Varying a nanobody against a SWIM-type domain-containing protein

The surface this nanobody covers on its target, a SWIM-type domain-containing protein, is mostly helical and mixes hydrophobic side chains with charged and polar ones.

Target sequence: MSMNKISWKTRRKAYWLFKNGKVKKEIESPKRIHFTILNDTEDKQVMYDKNKDSWSCDCRYYALKLKDCSHILASKLFMEEEENAG

Starting nanobody: EVQLVESGGGLVQPGGSLRLSCAASGFTFSIALMSWVRQAPGKGLEWVATIDAALGMEYYVDSVKGRFTISRDNAKKSLYLQMNSLRAEDTAVYYCARGRRLGLPPYDLDGITHRGQGTLVTVSS

Backbone model:
Amino acid sequence: MSMNKISWKTRRKAYWLFKNGKVKKEIESPKRIHFTILNDTEDKQVMYDKNKDSWSCDCRYYALKLKDCSHILASKLFMEEEENAG
Amino acid sequence: EVQLVESGGGLVQPGGSLRLSCAASGFTFSIALMSWVRQAPGKGLEWVATIDAALGMEYYVDSVKGRFTISRDNAKKSLYLQMNSLRAEDTAVYYCARGRRLGLPPYDLDGITHRGQGTLVTVSS
């Protein structure tokens, strides 16, 4: 069975969030980067730990599954574009 | 600075296998859009495969599907191309490439921003 664990719906939502300006890089420190993902009901907080090369989110999907949610994926897209531009 | 260094090329008989490696530095490897491209003698560049680390997806040109596998190791910051069932037409210089996401999903040459010096693969009896 294919082990591509992230659904197409999650990927499409992540791309939509990224393209529509819903990702904000709030704070970058030597150890961490913090992002806010804008949402109509409640914004979500994504954190990247530079030392561990690991991502987390405060959304329920991430809390229950410990897998990349659309918020994390959108933040990765934002970060990759930013690094590639500079 | 971005650096990409390919290795693993060589001479191999038709039907054989090779594994190409690319050591990467100067960017966040675990989220990068990375590709293998190749250039056969006297020909232009051809896109071979892309791994989209941010979205967790892999794509291949039709002529290599089922024979080649792109993969990565984030701890080693390395990109790989496992090439099986090699044919004479696969003879080329293979380049590891980093690209910019220009659209959904842009698996061609237009977005490439960096590539290495290449590693030669010769498939010959």

All structures and binding effects here are computed by a model, not measured. Numbering is sequential along each chain, with no antibody scheme.

Initially, the binder's CDR1 lies against target K76, M79, E80 and E83, CDR2 reaches target W8, R11 and L77, and CDR3 gathers around target N84. Each candidate is built on and compared with the incumbent, the best design so far.

The first candidate combines A32S and G99V, and computed binding falls steeply. In the incumbent, binder A32 grazes target E80, and the G99 backbone hydrogen-bonds to target N84. The variant has no reliable placement, and neither edit can be blamed alone.

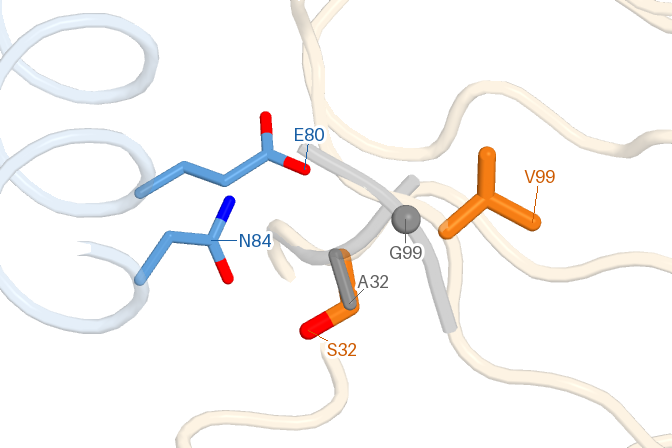
G99V and A32S near target E80 and N84, with old side chains gray, new ones orange and target residues blue. Each close-up shows one of several predicted models, with close polar atoms joined by dashes; the text follows the consensus of the predictions, so the two can differ.

R98K with R101L is predicted to be highly damaging. These CDR3 arginines rest against target N84 and L77, respectively. Both edits remove a guanidinium group, though lysine keeps the charge, and the uncertain complex cannot show which loss matters.

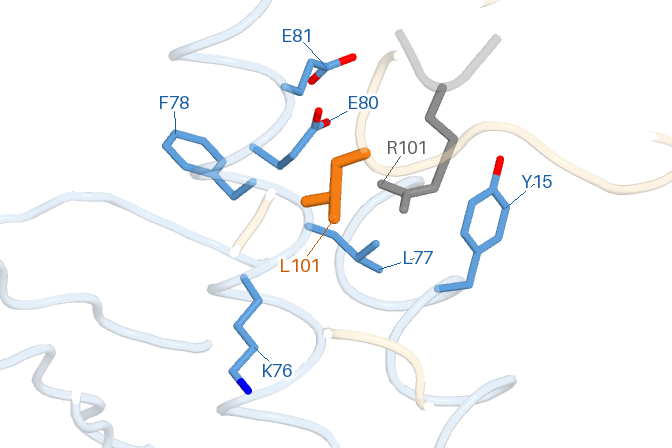
R101L laid onto the incumbent's pose, near target Y15, L77, E80 and E81.

R98G alone is expected to give a much weaker binder. Glycine deletes the side chain that meets target N84, and no clear pose remains. The arginine may both supply a contact and steady the base of CDR3.

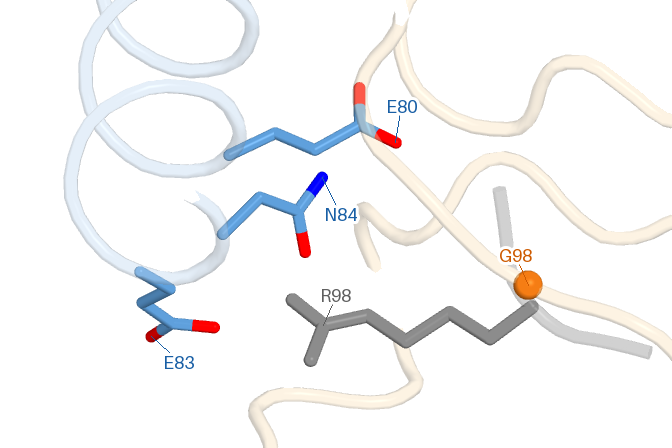
R98G beside target E80, E83 and N84.

With A32R, computed binding drops sharply. Alanine only brushes target E80, and a positive charge there might seem attractive, yet the model cannot settle on a complex. There may be too little room for arginine.

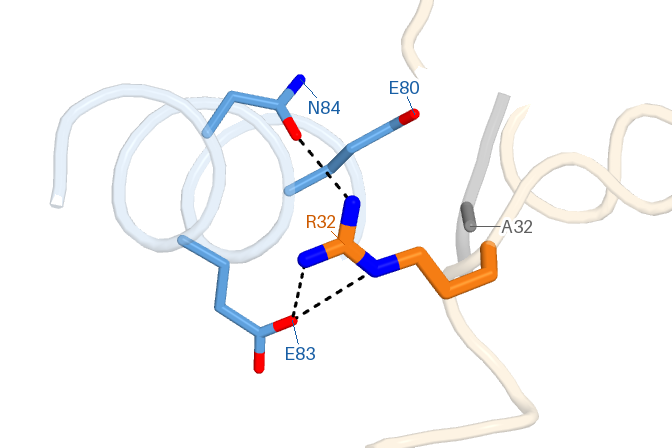
A32R beside target E80, E83 and N84.

G99L is predicted to be tolerated, with binding about unchanged, so the incumbent stays. Leucine keeps the backbone hydrogen bond to target N84, which needs no particular side chain. Binder R100 and L104 lose their packing against target N84 and Y15, at little apparent net cost.

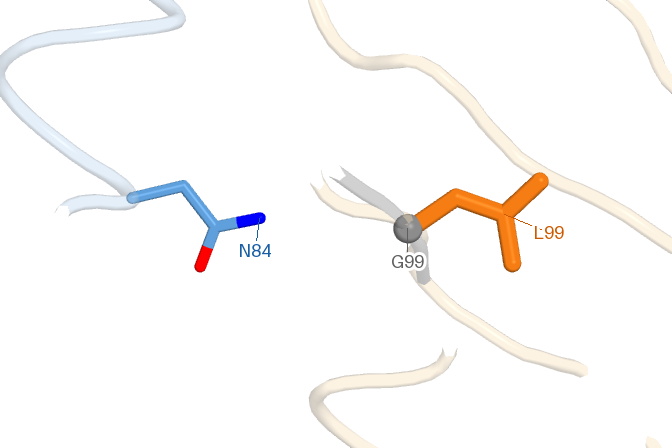
G99L beside target N84.

Pairing I31L with L55F lowers computed binding. Binder I31 nestles among target K76, M79 and E80, while L55 touches target L77 and hydrogen-bonds through its backbone to target R11. Both replacements remain hydrophobic, suggesting a problem of shape, but without a dependable pose it cannot be located.

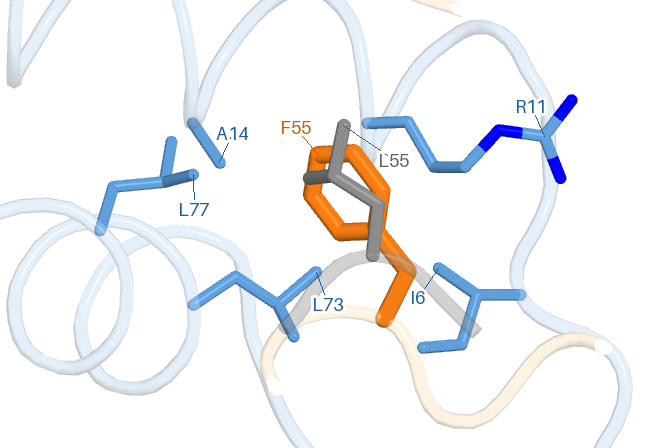
L55F among target I6, R11, A14, L73 and L77.

R101S is predicted to be damaging. The arginine lies against target L77, and serine is probably too short to do so, although the variant's placement is uncertain. A long charged side chain can also serve as a packing surface.

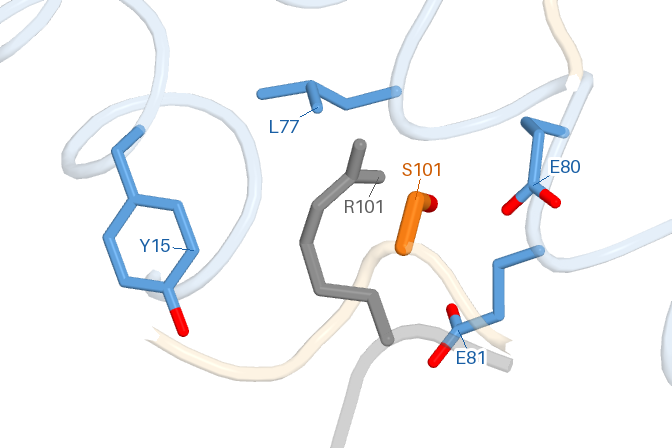
R101S laid onto the incumbent's pose, near target Y15, L77, E80 and E81.

A candidate carrying A32R and R100S is expected to bind far more weakly. Binder R100 leans on target N84 and hydrogen-bonds to its backbone, whereas the variant has no trustworthy pose. Since A32R is already very costly alone, this says little about R100S.

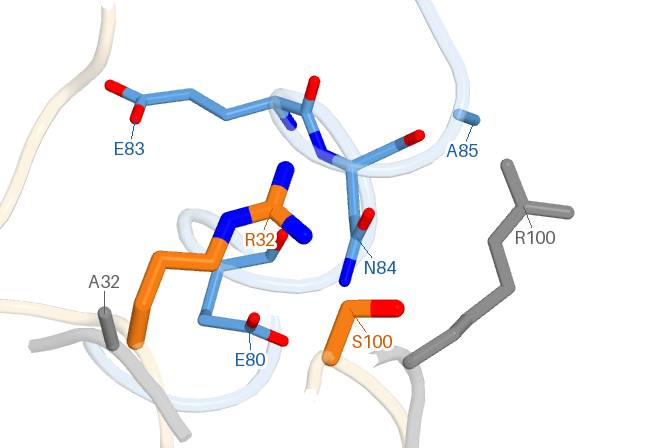
R100S and A32R laid onto the incumbent's pose, near target E80, E83 and N84.

T113D sends computed binding far down. The threonine hydrogen-bonds to target N84, and with aspartate the complex is unresolved. Aspartate cannot donate a hydrogen bond as a hydroxyl does, and its charge may suit this acidic helix poorly.

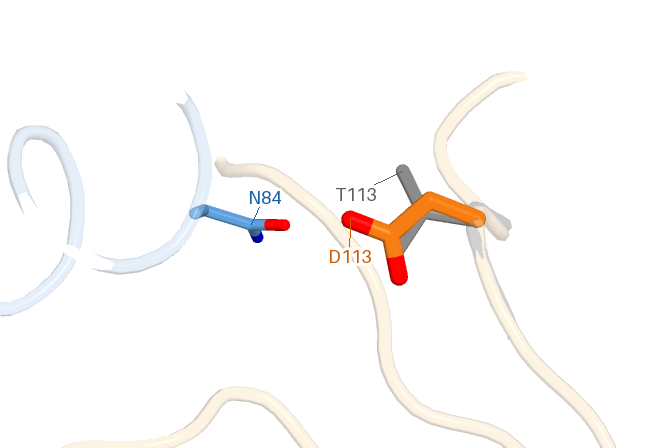
T113D laid onto the incumbent's pose, beside target N84.

E58I, in CDR2, is predicted to be advantageous. Glutamate has no steady partner, but isoleucine lies against target M3 and forms a backbone-to-backbone hydrogen bond with target M1. Binder I51 also meets target M3, binder G56 pairs with that residue's backbone, and binder L55 gains target L73. A hydrophobic, β-branched residue plausibly helps the target's N-terminal segment lie along CDR2. This candidate becomes the incumbent.

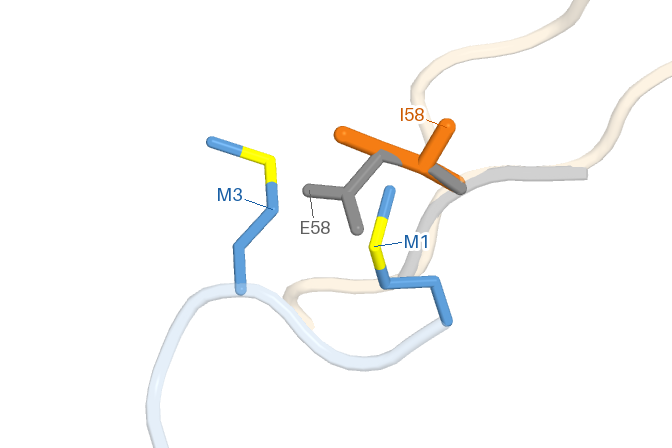
E58I beside target M1 and M3.

On that background, R98A is predicted to be severely damaging. The arginine that meets target N84 is gone, and no convincing complex forms. Alanine is less flexible than glycine yet also fares badly, which points to a need for the arginine side chain itself.

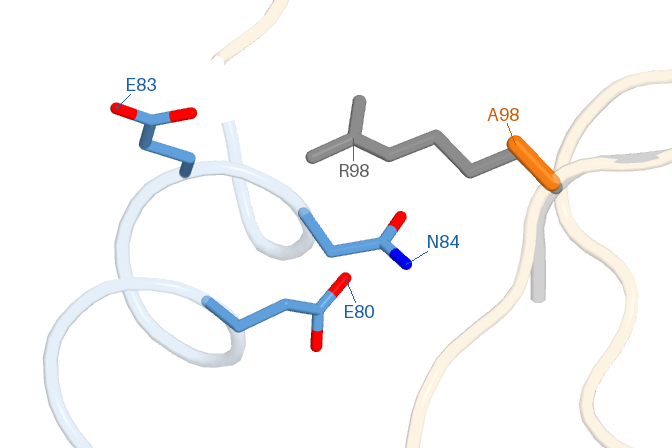
R98A laid onto the incumbent's pose, near target E80, E83 and N84.

Together, S30H and I31V greatly reduce computed binding. Binder S30 hydrogen-bonds to target D53, and I31 now contacts target W55 as well as K76, M79 and E80. Histidine could crowd the first site or valine underfill the second, but the pose is too doubtful to tell.

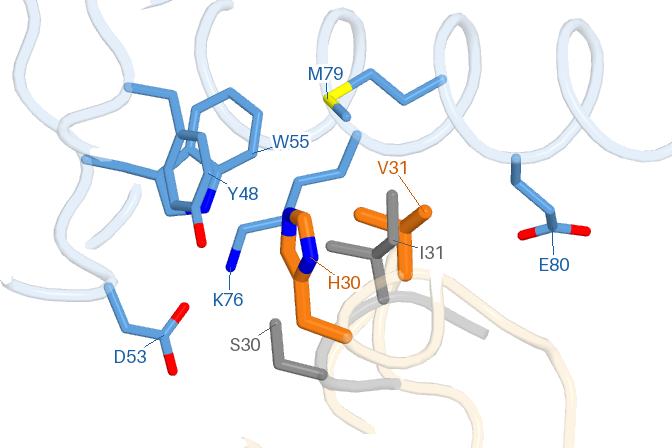
I31V and S30H near target D53, W55, K76, M79 and E80.

M57Y is expected to make a weaker binder. Methionine touches target S2 and R11, while tyrosine keeps only R11. The backbone bonds from binder G56 and I58 to target M3 and M1 also disappear, so the rigid ring may displace the N-terminal segment.

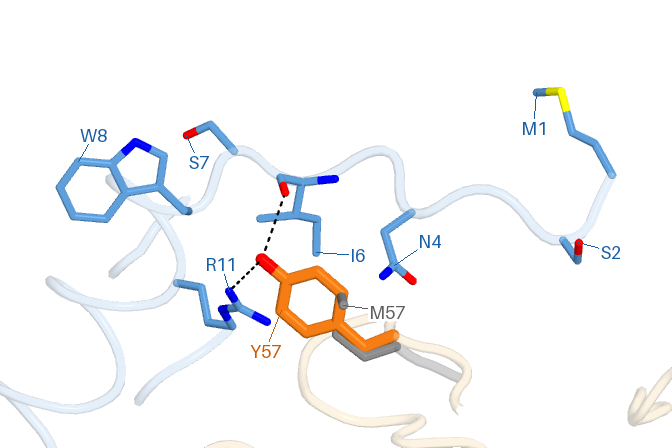
M57Y near target M1, S2, W8 and R11.

Computed binding declines heavily with F27W. Either ring only skims target E83, so direct contacts do not explain the result. The losses occur in CDR2, where I51 and G56 release target M3 and M57 releases target S2, perhaps because the larger ring shifts the binder's loops.

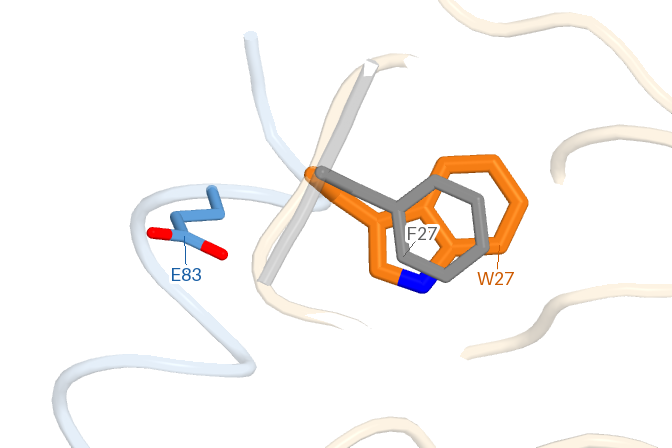
F27W beside target E83.

I58G is predicted to be strongly damaging. Isoleucine covers target M3 and pairs with the backbone of target M1, whereas the glycine variant cannot be placed reliably. Glycine could in principle make the same backbone bond, so side-chain packing or stiffness probably matters.

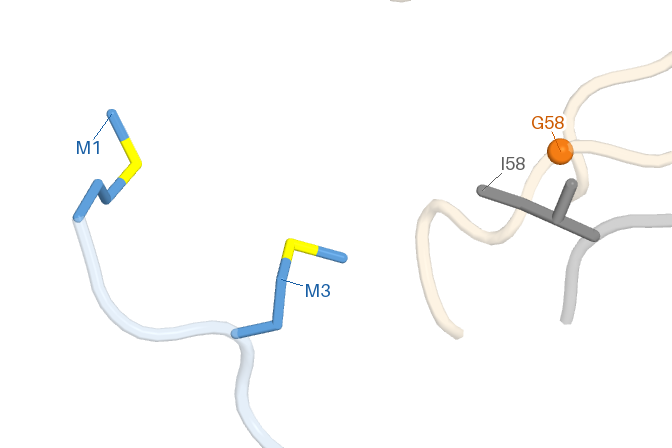
I58G beside target M1 and M3.

With L104E, computed binding goes down. Leucine rests against target Y15, but glutamate finds no lasting contact, consistent with a preference for nonpolar packing at that ring. New salt bridges from binder R98 and R100 to target E83 and E81 do not make up the difference.

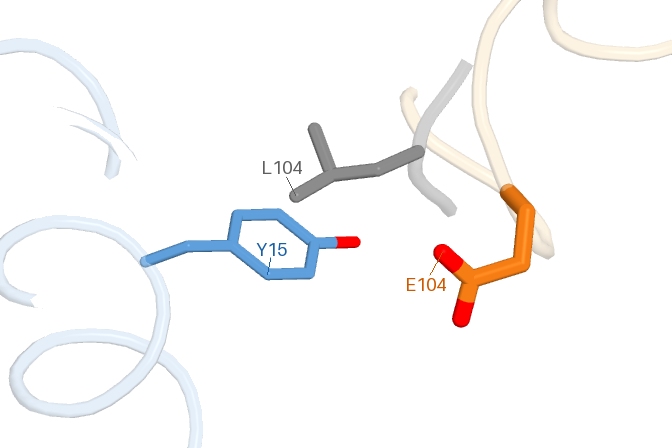
L104E beside target Y15.

Y107I is expected to yield a stronger binder, and it is carried forward. Neither residue steadily touches the target. Elsewhere, binder R98 gains a salt bridge to target E83, and binder I51 loses contact with target M3. The contacts offer no clear explanation, though an indirect effect on CDR3 shape is possible.

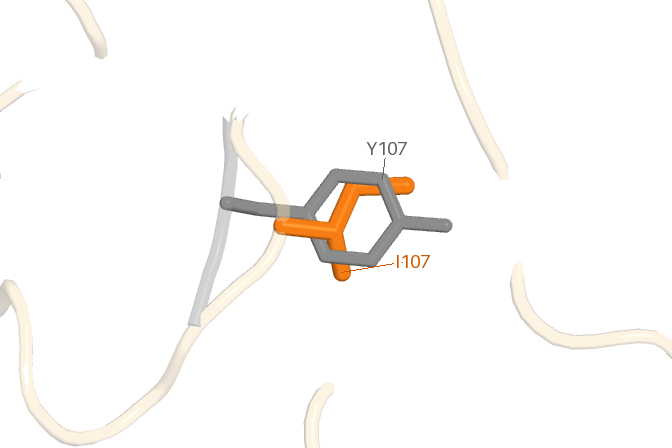
Y107I, with no target residue close enough to be drawn.

L55M and D108P together raise computed binding, and both join the incumbent. Methionine keeps leucine's backbone bond to target R11 and its contacts with target L73 and L77, and adds packing against R11. Binder position 108 has no steady target contact before or after, though proline might stiffen CDR3. Binder I51 regains target M3, and binder R101 meets target E80. On the other side of the balance, binder D52 approaches the like-charged target E80, binder A54 leaves target L77, and binder R98 and T113 lose packing against target N84. The gain cannot be assigned to either edit alone.

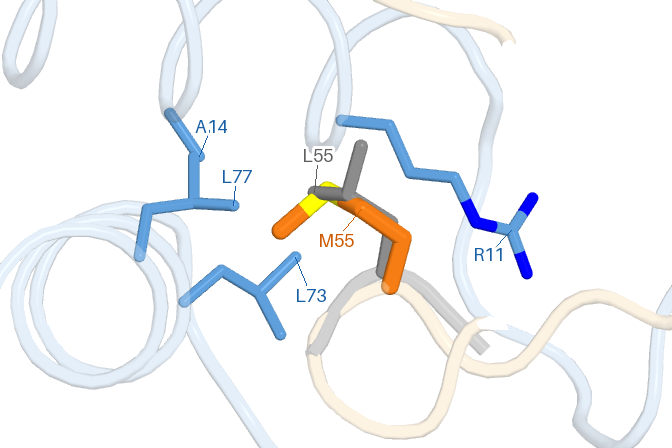
L55M among target R11, A14, L73 and L77.

G56Q is predicted to be damaging and is not kept. Glycine makes backbone hydrogen bonds to target M3 and R11, whereas glutamine touches target I6 and hydrogen-bonds to target D68. Binder L33 gains a backbone bond to target E80, but binder I58 loses its bond to target M1, and binder I51 and R101 lose packing against target M3 and E80. Glycine probably permits the close backbone pairing.

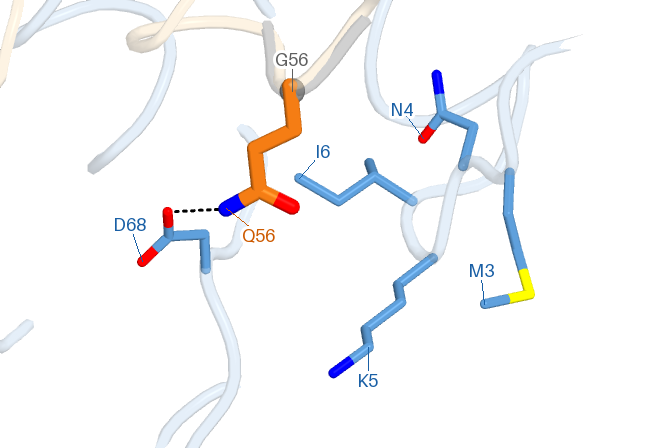
G56Q near target M3, I6 and D68.

The best design overall carries L55M, E58I, Y107I and D108P. It is predicted to bind far better than the start, with a confidently modelled interface.

Final nanobody: EVQLVESGGGLVQPGGSLRLSCAASGFTFSIALMSWVRQAPGKGLEWVATIDAAMGMIYYVDSVKGRFTISRDNAKKSLYLQMNSLRAEDTAVYYCARGRRLGLPPIPLDGITHRGQGTLVTVSS

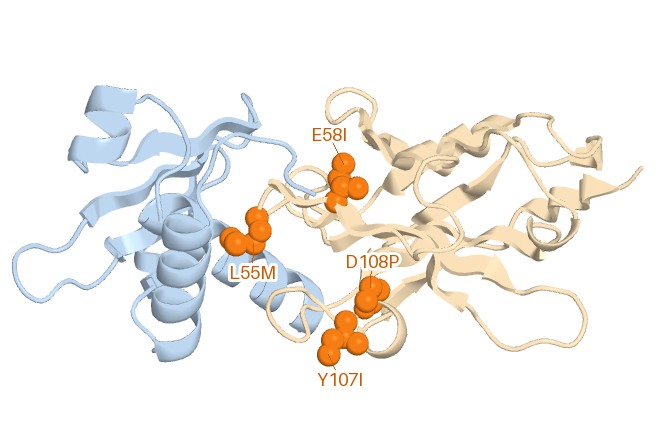
The whole final complex, with the target pale blue, the binder pale orange and side chains that differ from the start as orange spheres.

The predictions favor a binder that holds both the target's helices and its N-terminal segment. In CDR2, that means isoleucine at 58 against target M3, glycine at 56 for backbone pairing, and flexible methionine at 57. Methionine at 55, beside target R11, L73 and L77, is favored in combination with proline at 108. In CDR1, the preferred design keeps small, polar S30 by target D53 and hydrophobic I31 against target W55, K76, M79 and E80, although their edits come only in pairs.

In CDR3, the predictions favor arginines at 98 and 101 facing target E83 and E80, threonine at 113 bonding to target N84, leucine at 104 against target W8 and Y15, and isoleucine at 107 outside the contact surface. They argue against shortening those arginines, placing acids at binder positions 104 or 113, stripping the side chain from 58, or adding bulk at 27, 32, 56 or 57.